Antibody mutations at a strand and loop site on a Moraxella atlantae deaminase

This site presents a mixed chemical problem: greasy side chains on strands and a helix lie beside a loop carrying lysine and aspartates, so one binder must accommodate both hydrocarbon and charge. The target is a deaminase from Moraxella atlantae, possibly a single domain of it, and the binder is an antibody Fv. All structures and effects described here come from a structural model and, however plausible, remain unverified by experiment.

Target sequence: MNFMQYAYEVSKQSTCLKRRVGCVVVKDNIVISIGFNHGYDEVCHCDMNNKNPHVLHAEEMALKDIDSADSIYVTYKPCDKCMLIIQSKGIKNVYYK

Starting antibody: VH: QVQLVQSGAEVKKPGSSVKVSCKASGGTLSNLVISWVRQAPGQGLEWMGWIFAFLNIANYAQKFQGRVIITADESSNTAYMELNSLKSEDTAVYYCAKGPNPSLGGRSMHLHGYLDIWGQGTMVTVSS VL: DIVLTQTPLSLPVSLGDQASISCRSSQSLLRSSGNNYLHWYLQKPGQSPKLLIYKASNRFSGVPDRFSGSGSGTDFTLKISRVEAEDLGVYFCSQSGVHFPPTFGAGTKLELK

Predicted structure:
Amino acid sequence: MNFMQYAYEVSKQSTCLKRRVGCVVVKDNIVISIGFNHGYDEVCHCDMNNKNPHVLHAEEMALKDIDSADSIYVTYKPCDKCMLIIQSKGIKNVYYK
Amino acid sequence: QVQLVQSGAEVKKPGSSVKVSCKASGGTLSNLVISWVRQAPGQGLEWMGWIFAFLNIANYAQKFQGRVIITADESSNTAYMELNSLKSEDTAVYYCAKGPNPSLGGRSMHLHGYLDIWGQGTMVTVSS
Amino acid sequence: DIVLTQTPLSLPVSLGDQASISCRSSQSLLRSSGNNYLHWYLQKPGQSPKLLIYKASNRFSGVPDRFSGSGSGTDFTLKISRVEAEDLGVYFCSQSGVHFPPTFGAGTKLELK
Repeated sequence: MNFMQYAYEVSKQSTCLKRRVGCVVVKDNIVISIGFNHGYDEVCHCDMNNKNPHVLHAEEMALKDIDSADSIYVTYKPCDKCMLIIQSKGIKNVYYK
Repeated sequence: QVQLVQSGAEVKKPGSSVKVSCKASGGTLSNLVISWVRQAPGQGLEWMGWIFAFLNIANYAQKFQGRVIITADESSNTAYMELNSLKSEDTAVYYCAKGPNPSLGGRSMHLHGYLDIWGQGTMVTVSS
Repeated sequence: DIVLTQTPLSLPVSLGDQASISCRSSQSLLRSSGNNYLHWYLQKPGQSPKLLIYKASNRFSGVPDRFSGSGSGTDFTLKISRVEAEDLGVYFCSQSGVHFPPTFGAGTKLELK
């Protein structure tokens, strides 16, 4: 199974009905981390003390405690903020779609 | 609290295969990372591979690549480790163990962290 | 692969003694988050290993406070302030979450004199 296919399987864990995004982070041909977005349901499950809940992107979840990796596979094009995070981890190969 | 219960001891001939089961109780396997670790008699611990059960994503130590197959069956809440082409050097106690529970809400999901709950072990003896 | 070197390999003690076990990693286990991905397990005779300390210094649930872990980077220590009979067995350090594959030290046998 290729790594993009793994990212699609991870995306099935997302509770967002509009766009389910999955992400896998790879080092030395090993999946070392995964992430999926909390899109639509985060309003229902988010911190109600803050009326503007933070949406966690698949990439942010997957990269949180990662210092370096070789590649990242995402089922949807990363936004500009996520691209900066990916670059900050020294990840040279970014695959999406 | 999750508990991991393994299948019973097995005696095998060289060249055969063994499939050890690891059933989770007190929680669902579907959100767990399950590792397989073995210990030859009088020896230390050796990591064989892991699986993120609800994704069926498995990774193997290079030493076992091509001989080990790790799977999970969500309907029976059971993980499996199959080791093929057995040799006498494969005589060992085989453990399954779980990693920390992943959580929603932005925490990192590292697939090969520490092992907080271990099964009781399955002795596999390979002899002619 | 990351090599974890435990010293001593055998540690004879009397009950009530303090005990100290060292684990040295061939590469740093420190992440930029400040987490050290070094863990300690105890295997009592005839039993499966049990987690004692995770991420260098965090006691796992149910582990008595006489166990403490310290260290950072490449050098780590497990201490037992007052050894009890139930503490006897083999102690393993392990690294995971930084380098693949996960690896274990050779073990330190804590045994009565």

Antibody residues are marked HC (heavy chain) or LC (light chain) and numbered sequentially along each chain; unmarked residues belong to the target. Initially, HC CDR-H2 lies against helix residues Tyr6, Glu9 and Val10 and the neighboring strands. HC CDR-H3 pairs with the backbone of Ile32, and LC CDR-L1 meets the loop residues Asp65 and Asp67. The starting antibody serves as the best design so far until another improves on it.

The first design places asparagine at HC Met109 in CDR-H3 and leucine at LC Ser33 in CDR-L1, a pair predicted to be tolerated. HC 109 trades hydrophobic contact with Ile34 and Met61 for a hydrogen bond to the Lys64 backbone. LC 33 makes the opposite trade, resting against Asp65 instead of hydrogen-bonding to it. The exchanges may offset each other, and neither is kept.

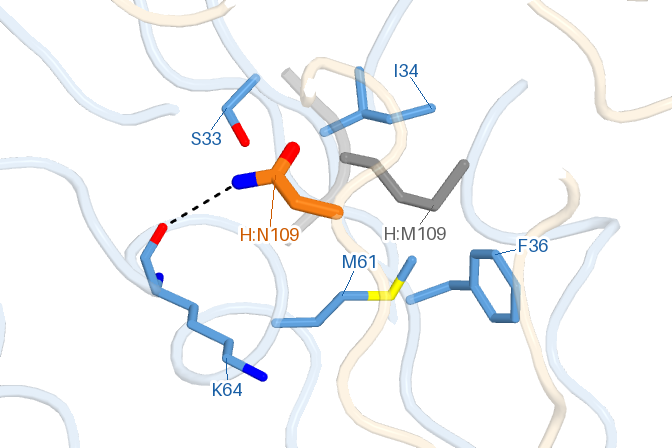
Asparagine in place of HC Met109 near Ile34, Met61 and Lys64, with the old side chain gray, the new one orange and target residues blue. In every panel, a dashed line is a polar contact in that particular model; a bond that most other predictions lack is treated as absent in the text.

With asparagine in place of HC Leu104 and tyrosine in place of HC Ser108, computed binding stays about level. HC 104 gives up Phe36 and His38, while the tyrosine reaches Met61 and Lys64, and HC Arg107 settles against Phe36. These additions may compensate for the missing leucine, but the pair is not adopted.

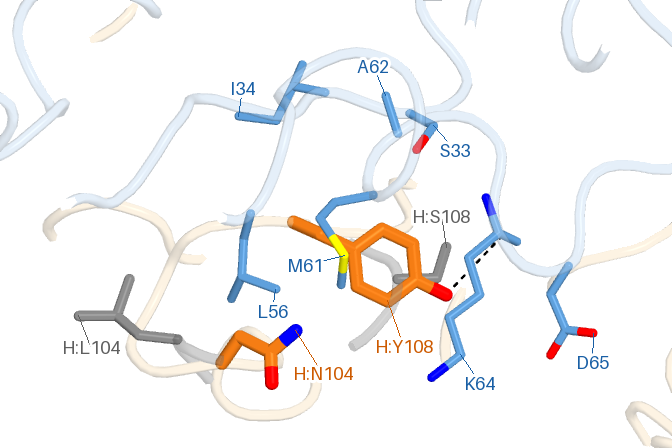
Asparagine at HC 104 and tyrosine at HC 108, with target residues including Met61 and Lys64.

Leucine in place of HC Gly106, together with isoleucine in place of HC Leu111, is predicted to be tolerated. HC 106 loses its backbone hydrogen bond to Lys64, HC 111 loses its backbone pairing and side-chain contact with Ile32, and HC Leu104 leaves His38. The contacts do not explain why this costs so little. The starting antibody stays in place.

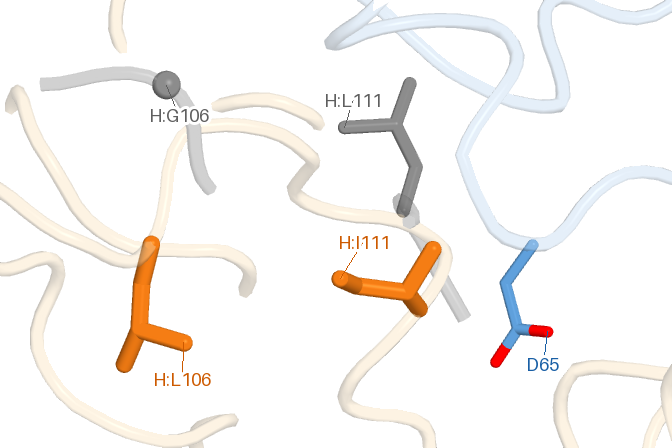
Leucine at HC 106 and isoleucine at HC 111 with Asp65, the old binder laid onto the new pose.

When arginine replaces HC Ile57 and glutamate replaces LC Arg31, computed binding goes down. The model cannot place this antibody reliably, so only the old contacts offer clues. The isoleucine lay against Tyr6 and Val31, an awkward setting for a charge, and the original arginine formed a salt bridge with Asp67, which glutamate would tend to repel. Either mutation could be responsible.

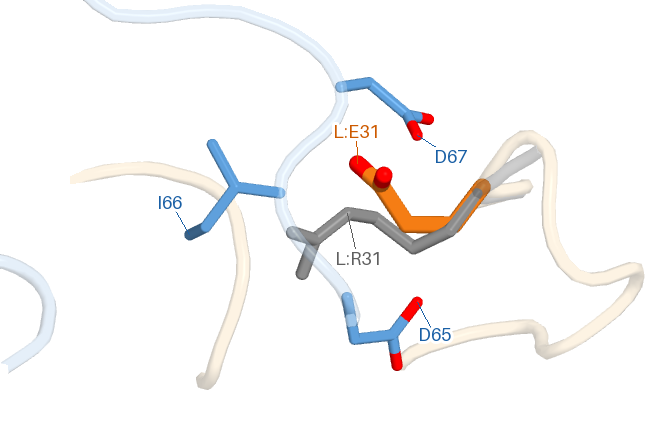
Glutamate at LC 31 near Asp65 and Asp67, the variant laid onto the earlier design's pose.

The next design has leucine in place of HC Asn59 and asparagine in place of HC Gly106. It is predicted to be damaging, and its placement is uncertain. HC Asn59 touched Ile30 and hydrogen-bonded to the Val31 backbone, a bond that a leucine side chain cannot make. Since HC 106 accepted leucine earlier, suspicion leans toward HC 59, although neither mutation is isolated.

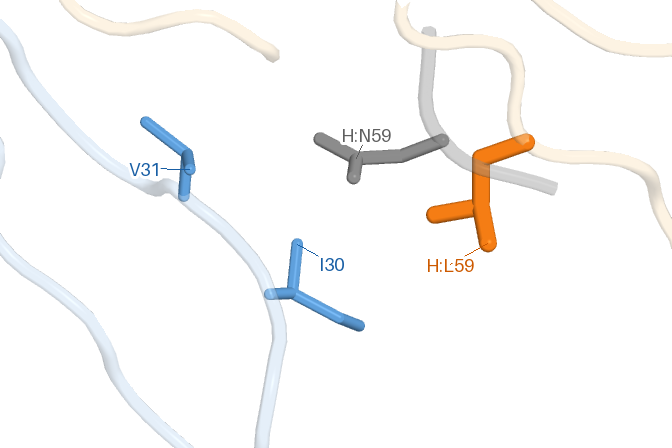
Leucine in place of HC Asn59 beside Ile30 and Val31.

Glutamine in place of HC Arg107 and serine in place of LC Arg31 leave computed binding essentially unchanged. HC 107 remains peripheral. The serine loses both the Asp67 salt bridge and the hydrogen bond to the Asp65 backbone, while LC Ser32 adds contact with Asp67. The salt bridge thus appears dispensable, perhaps because exposed ion pairs compete with water. Neither mutation is retained.

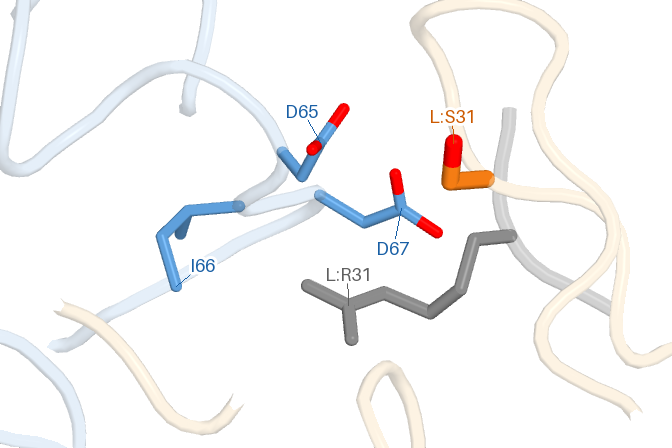
Serine in place of LC Arg31 beside Asp65, Ile66 and Asp67.

A design with valine in place of HC Ser108 and arginine in place of LC Leu30 is predicted to be tolerated. Valine makes fuller contact with Met61, but HC Leu104 loses His38. LC 30 only grazed Asp67, and the arginine finds no lasting partner, so a nearby opposite charge evidently does not guarantee a salt bridge. The best design so far is unchanged.

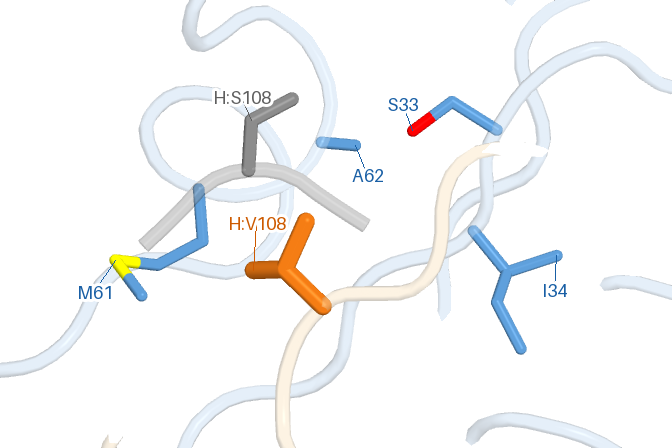
Valine at HC 108 near Ile34 and Met61, the old binder laid onto the new pose.

In CDR-H2, isoleucine in place of HC Leu55 and leucine in place of HC Ile57 are predicted to be advantageous. HC 55 keeps Glu9 and Val10 and now also reaches Tyr6, while HC 57 still covers Tyr6 and Val31. Moving the side-chain branches probably improves the fit against the helix without altering its greasy character. Although HC Leu104 loses His38, both mutations are carried forward.

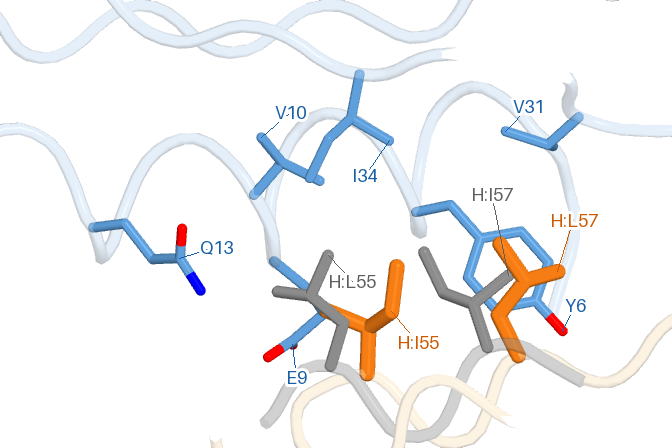
Isoleucine at HC 55 and leucine at HC 57 near Tyr6, Glu9, Val10 and Val31.

On this new background, proline in place of HC Gly106 and glycine in place of LC Ser33 make computed binding go down. Proline gains contact with Leu56, but LC 33 loses its hydrogen bond to Asp65, and HC His110 loses one to the Lys64 backbone. Both positions accepted leucine earlier, so the cause may be altered backbone behavior, with proline stiffening one loop or glycine loosening the other.

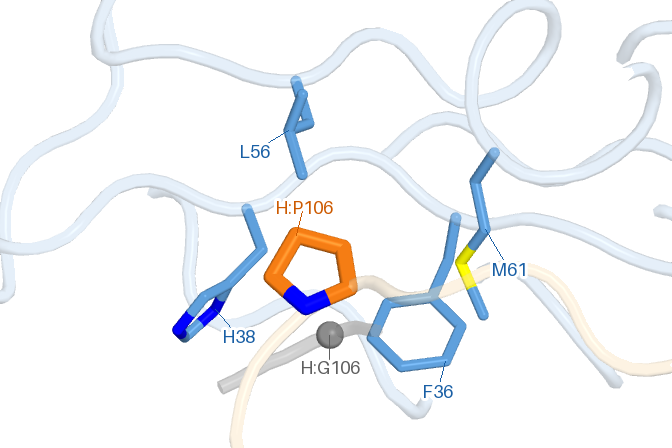
Proline in place of HC Gly106 near Phe36, His38, Leu56 and Met61.

Aspartate in place of HC Ile55, combined with arginine in place of HC Ser108, is predicted to be severely damaging. No dependable bound arrangement emerges. Aspartate would put a negative charge against Tyr6 and Val10 and next to the like-charged Glu9, while arginine would bring positive charge toward Lys64, which the serine touched. Both mismatches are plausible contributors.

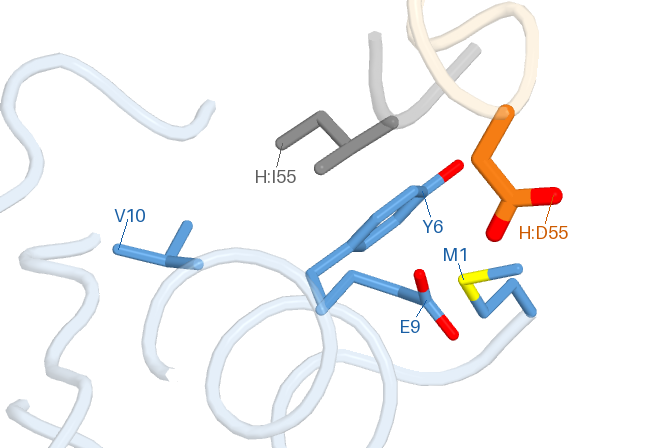
Aspartate at HC 55 near Tyr6, Glu9 and Val10, the variant laid onto the earlier design's pose.

Tyrosine replaces HC Phe52 and phenylalanine replaces LC Asn35 in the following design, with little change in computed binding. The tyrosine ring stays against Ile34 while its hydroxyl hydrogen-bonds to Gln13, and HC Leu104 regains His38. LC 35, however, loses its hydrogen bond to Asp65. The gains and loss may cancel, and the pair is set aside.

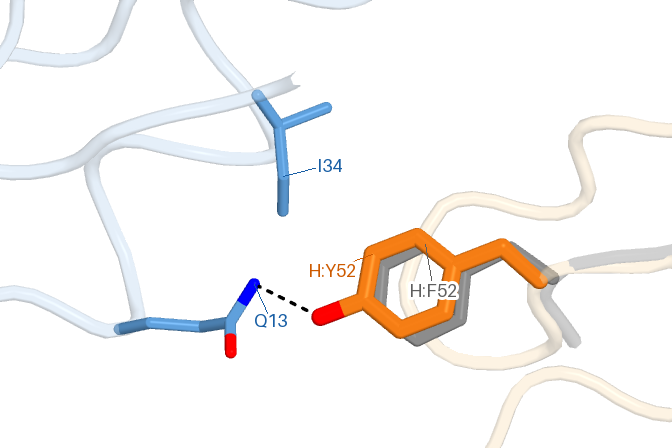
Tyrosine in place of HC Phe52 beside Gln13 and Ile34.

Alanine in place of LC Phe60 in CDR-L2 and leucine in place of LC Pro102 in CDR-L3 are predicted to be tolerated. Neither position engages the target consistently before or after, which fits the outcome. Elsewhere, LC Arg31 gains a hydrogen bond to the Asp65 backbone, while HC His110 loses its bond to Lys64 and HC Leu111 leaves Val31. These mutations are not kept.

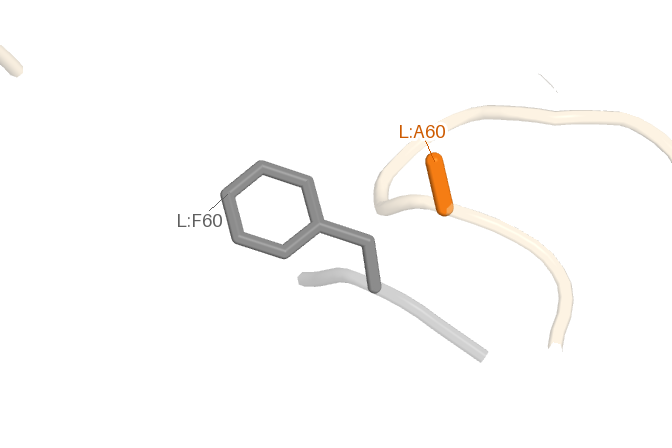
Alanine in place of LC Phe60, with no target residue close enough to be drawn.

With leucine in place of HC His110 and tyrosine in place of LC Phe100, computed binding holds roughly steady. The histidine touched Asp65 and hydrogen-bonded to the Lys64 backbone, whereas leucine only brushes Ile32, Ser33 and Ile66. Tyrosine preserves the ring's contact with Ile30. The histidine's polar contacts therefore seem replaceable, though the best design so far stands.

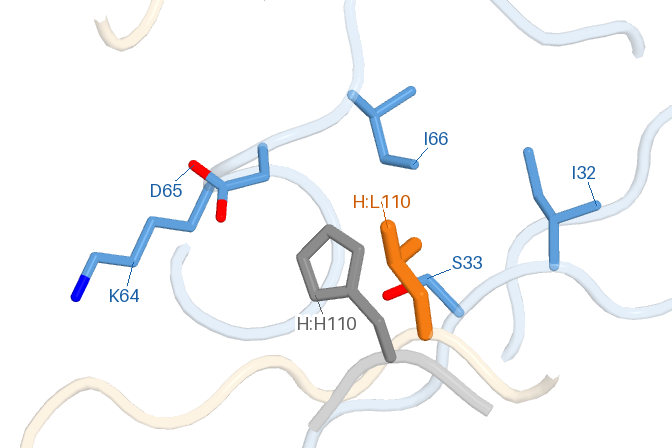
Leucine in place of HC His110 near Ile32, Ser33, Lys64, Asp65 and Ile66.

Glycine in place of HC Arg107 and leucine in place of LC Arg31 make computed binding go up. HC 107 has only marginal contact either way. Leucine gives up the Asp67 salt bridge and lies against both Asp65 and Asp67, and HC His110 loses its bond to Lys64. Glutamine and serine at these positions brought no gain, so the benefit probably reflects glycine's flexibility or leucine's shape rather than charge removal alone. Both mutations are adopted.

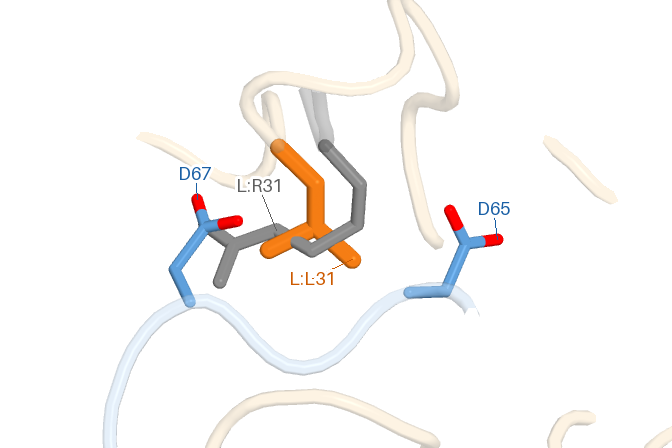
Leucine in place of LC Arg31 beside Asp65 and Asp67.

Leucine in place of HC His110 returns, now with threonine in place of LC Phe100, and the combination is predicted to be advantageous. The antibody shifts on the target. Leucine leaves the histidine's partners, Asp65 and Ile66, to settle against Ile32 and Ser33, while threonine maintains contact with Ile30. HC Pro102 reaches Ile34, and HC Ser103 touches Phe36 and hydrogen-bonds to Gln13, although LC Leu31 and LC Asn35 lose some contact with Asp65. The smaller LC 100 side chain may permit this reseating, but the background also differs from the earlier leucine design. Both mutations are carried forward.

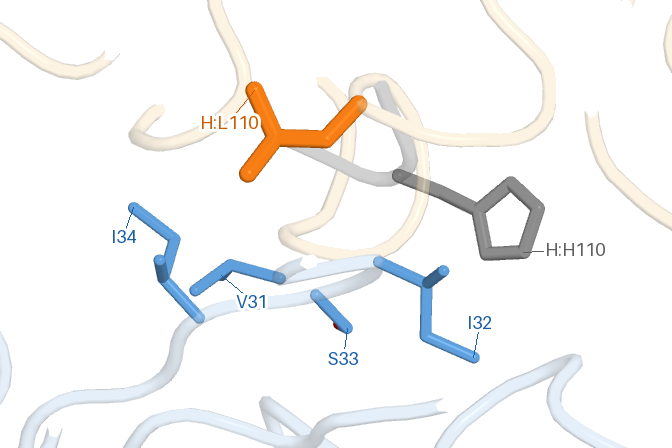
Leucine at HC 110 near Val31, Ile32, Ser33 and Ile34, the old binder laid onto the new pose.

Proline in place of HC Leu111 and aspartate in place of LC Ser32 send computed binding sharply down. Proline, which lacks an amide hydrogen, loses the backbone pairing with Ile32. Aspartate keeps a backbone hydrogen bond to Asp67 but replaces serine's side-chain bond with a like charge. The antibody moves, gaining CDR-H2 contacts but losing those of HC Pro102 and HC Ser103. Isoleucine at HC 111 lost the pairing harmlessly in the earlier arrangement, so proline's rigidity, charge repulsion or greater reliance on that pairing may be responsible.

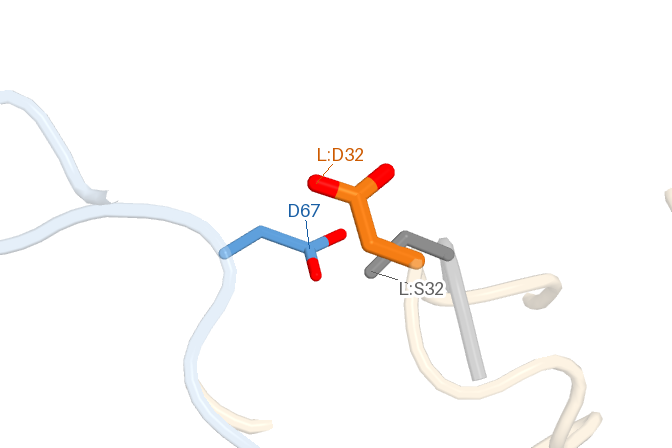
Aspartate in place of LC Ser32 beside Asp67.

A design carrying methionine in place of HC Phe54 and isoleucine in place of HC Ser108 is predicted to be strongly damaging. Methionine still touches Gln13. Isoleucine retains contact with Ile66 and a backbone bond to Ser33, but cannot replace the serine hydroxyl's bond to the Lys64 backbone. The antibody shifts and makes some new contacts, while HC Asn59 leaves Ile30, HC Pro102 leaves Ile34 and HC Ser103 loses its bond to Gln13. HC 108 accepted valine and tyrosine when it was peripheral, so its hydroxyl may matter only after the reseating; loss of the HC 54 ring could also contribute.

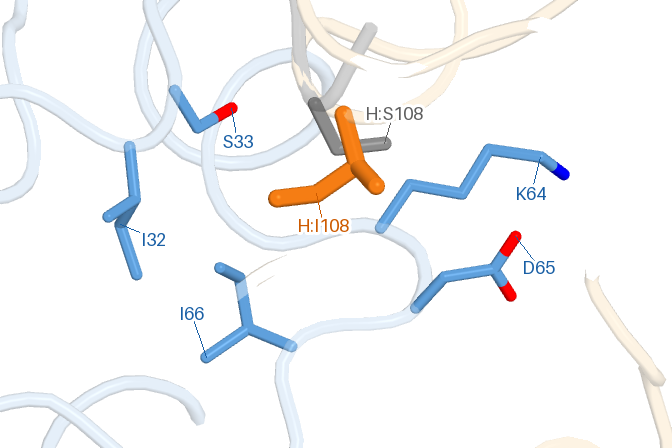
Isoleucine in place of HC Ser108 near Ser33, Lys64 and Ile66.

The best design overall carries HC Ile55, HC Leu57, HC Gly107, HC Leu110, LC Leu31 and LC Thr100. Its computed binding is far better than that of the starting antibody, and its interface is modelled with confidence.

Final antibody: VH: QVQLVQSGAEVKKPGSSVKVSCKASGGTLSNLVISWVRQAPGQGLEWMGWIFAFINLANYAQKFQGRVIITADESSNTAYMELNSLKSEDTAVYYCAKGPNPSLGGGSMLLHGYLDIWGQGTMVTVSS VL: DIVLTQTPLSLPVSLGDQASISCRSSQSLLLSSGNNYLHWYLQKPGQSPKLLIYKASNRFSGVPDRFSGSGSGTDFTLKISRVEAEDLGVYFCSQSGVHTPPTFGAGTKLELK

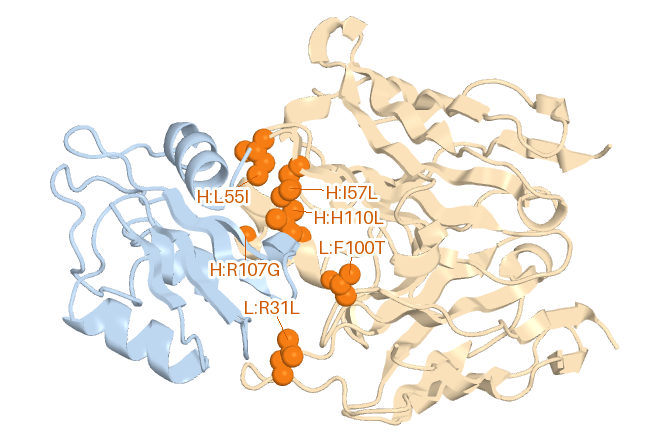
The whole final complex, with the target pale blue, the antibody pale orange and side chains that differ from the start as orange spheres.

For this target, the predictions favor branched hydrophobic side chains at HC 55 and HC 57 over Tyr6, Val10 and Val31, flanked by aromatic rings at HC 52 against Ile34 and HC 54 against Gln13. Along the strands, they favor a CDR-H3 that bonds to the target backbone: HC Gly107 with Ser33 and Ile34, HC Ser108 with Ser33 and Lys64, and HC Leu111 with Ile32. HC Leu110 adds hydrophobic cover, HC Pro102 and HC Ser103 extend the interface to Ile34, Phe36 and Gln13, and HC Asn59 and a compact LC Thr100 meet Ile30. Around Asp65 and Asp67, the favored partners are neutral hydrogen-bond donors, namely LC Ser32, LC Ser33, LC Asn35 and LC Tyr37, beside leucine at LC 31; no salt bridge appears necessary.

Because every mutation was tested in a pair, the cautions are inferences. The predictions argue against charge on the hydrophobic CDR-H2 contacts, acidic residues facing Asp67, proline at HC 106 or HC 111, and a bulky replacement for HC Ser108 once it bonds to the target backbone.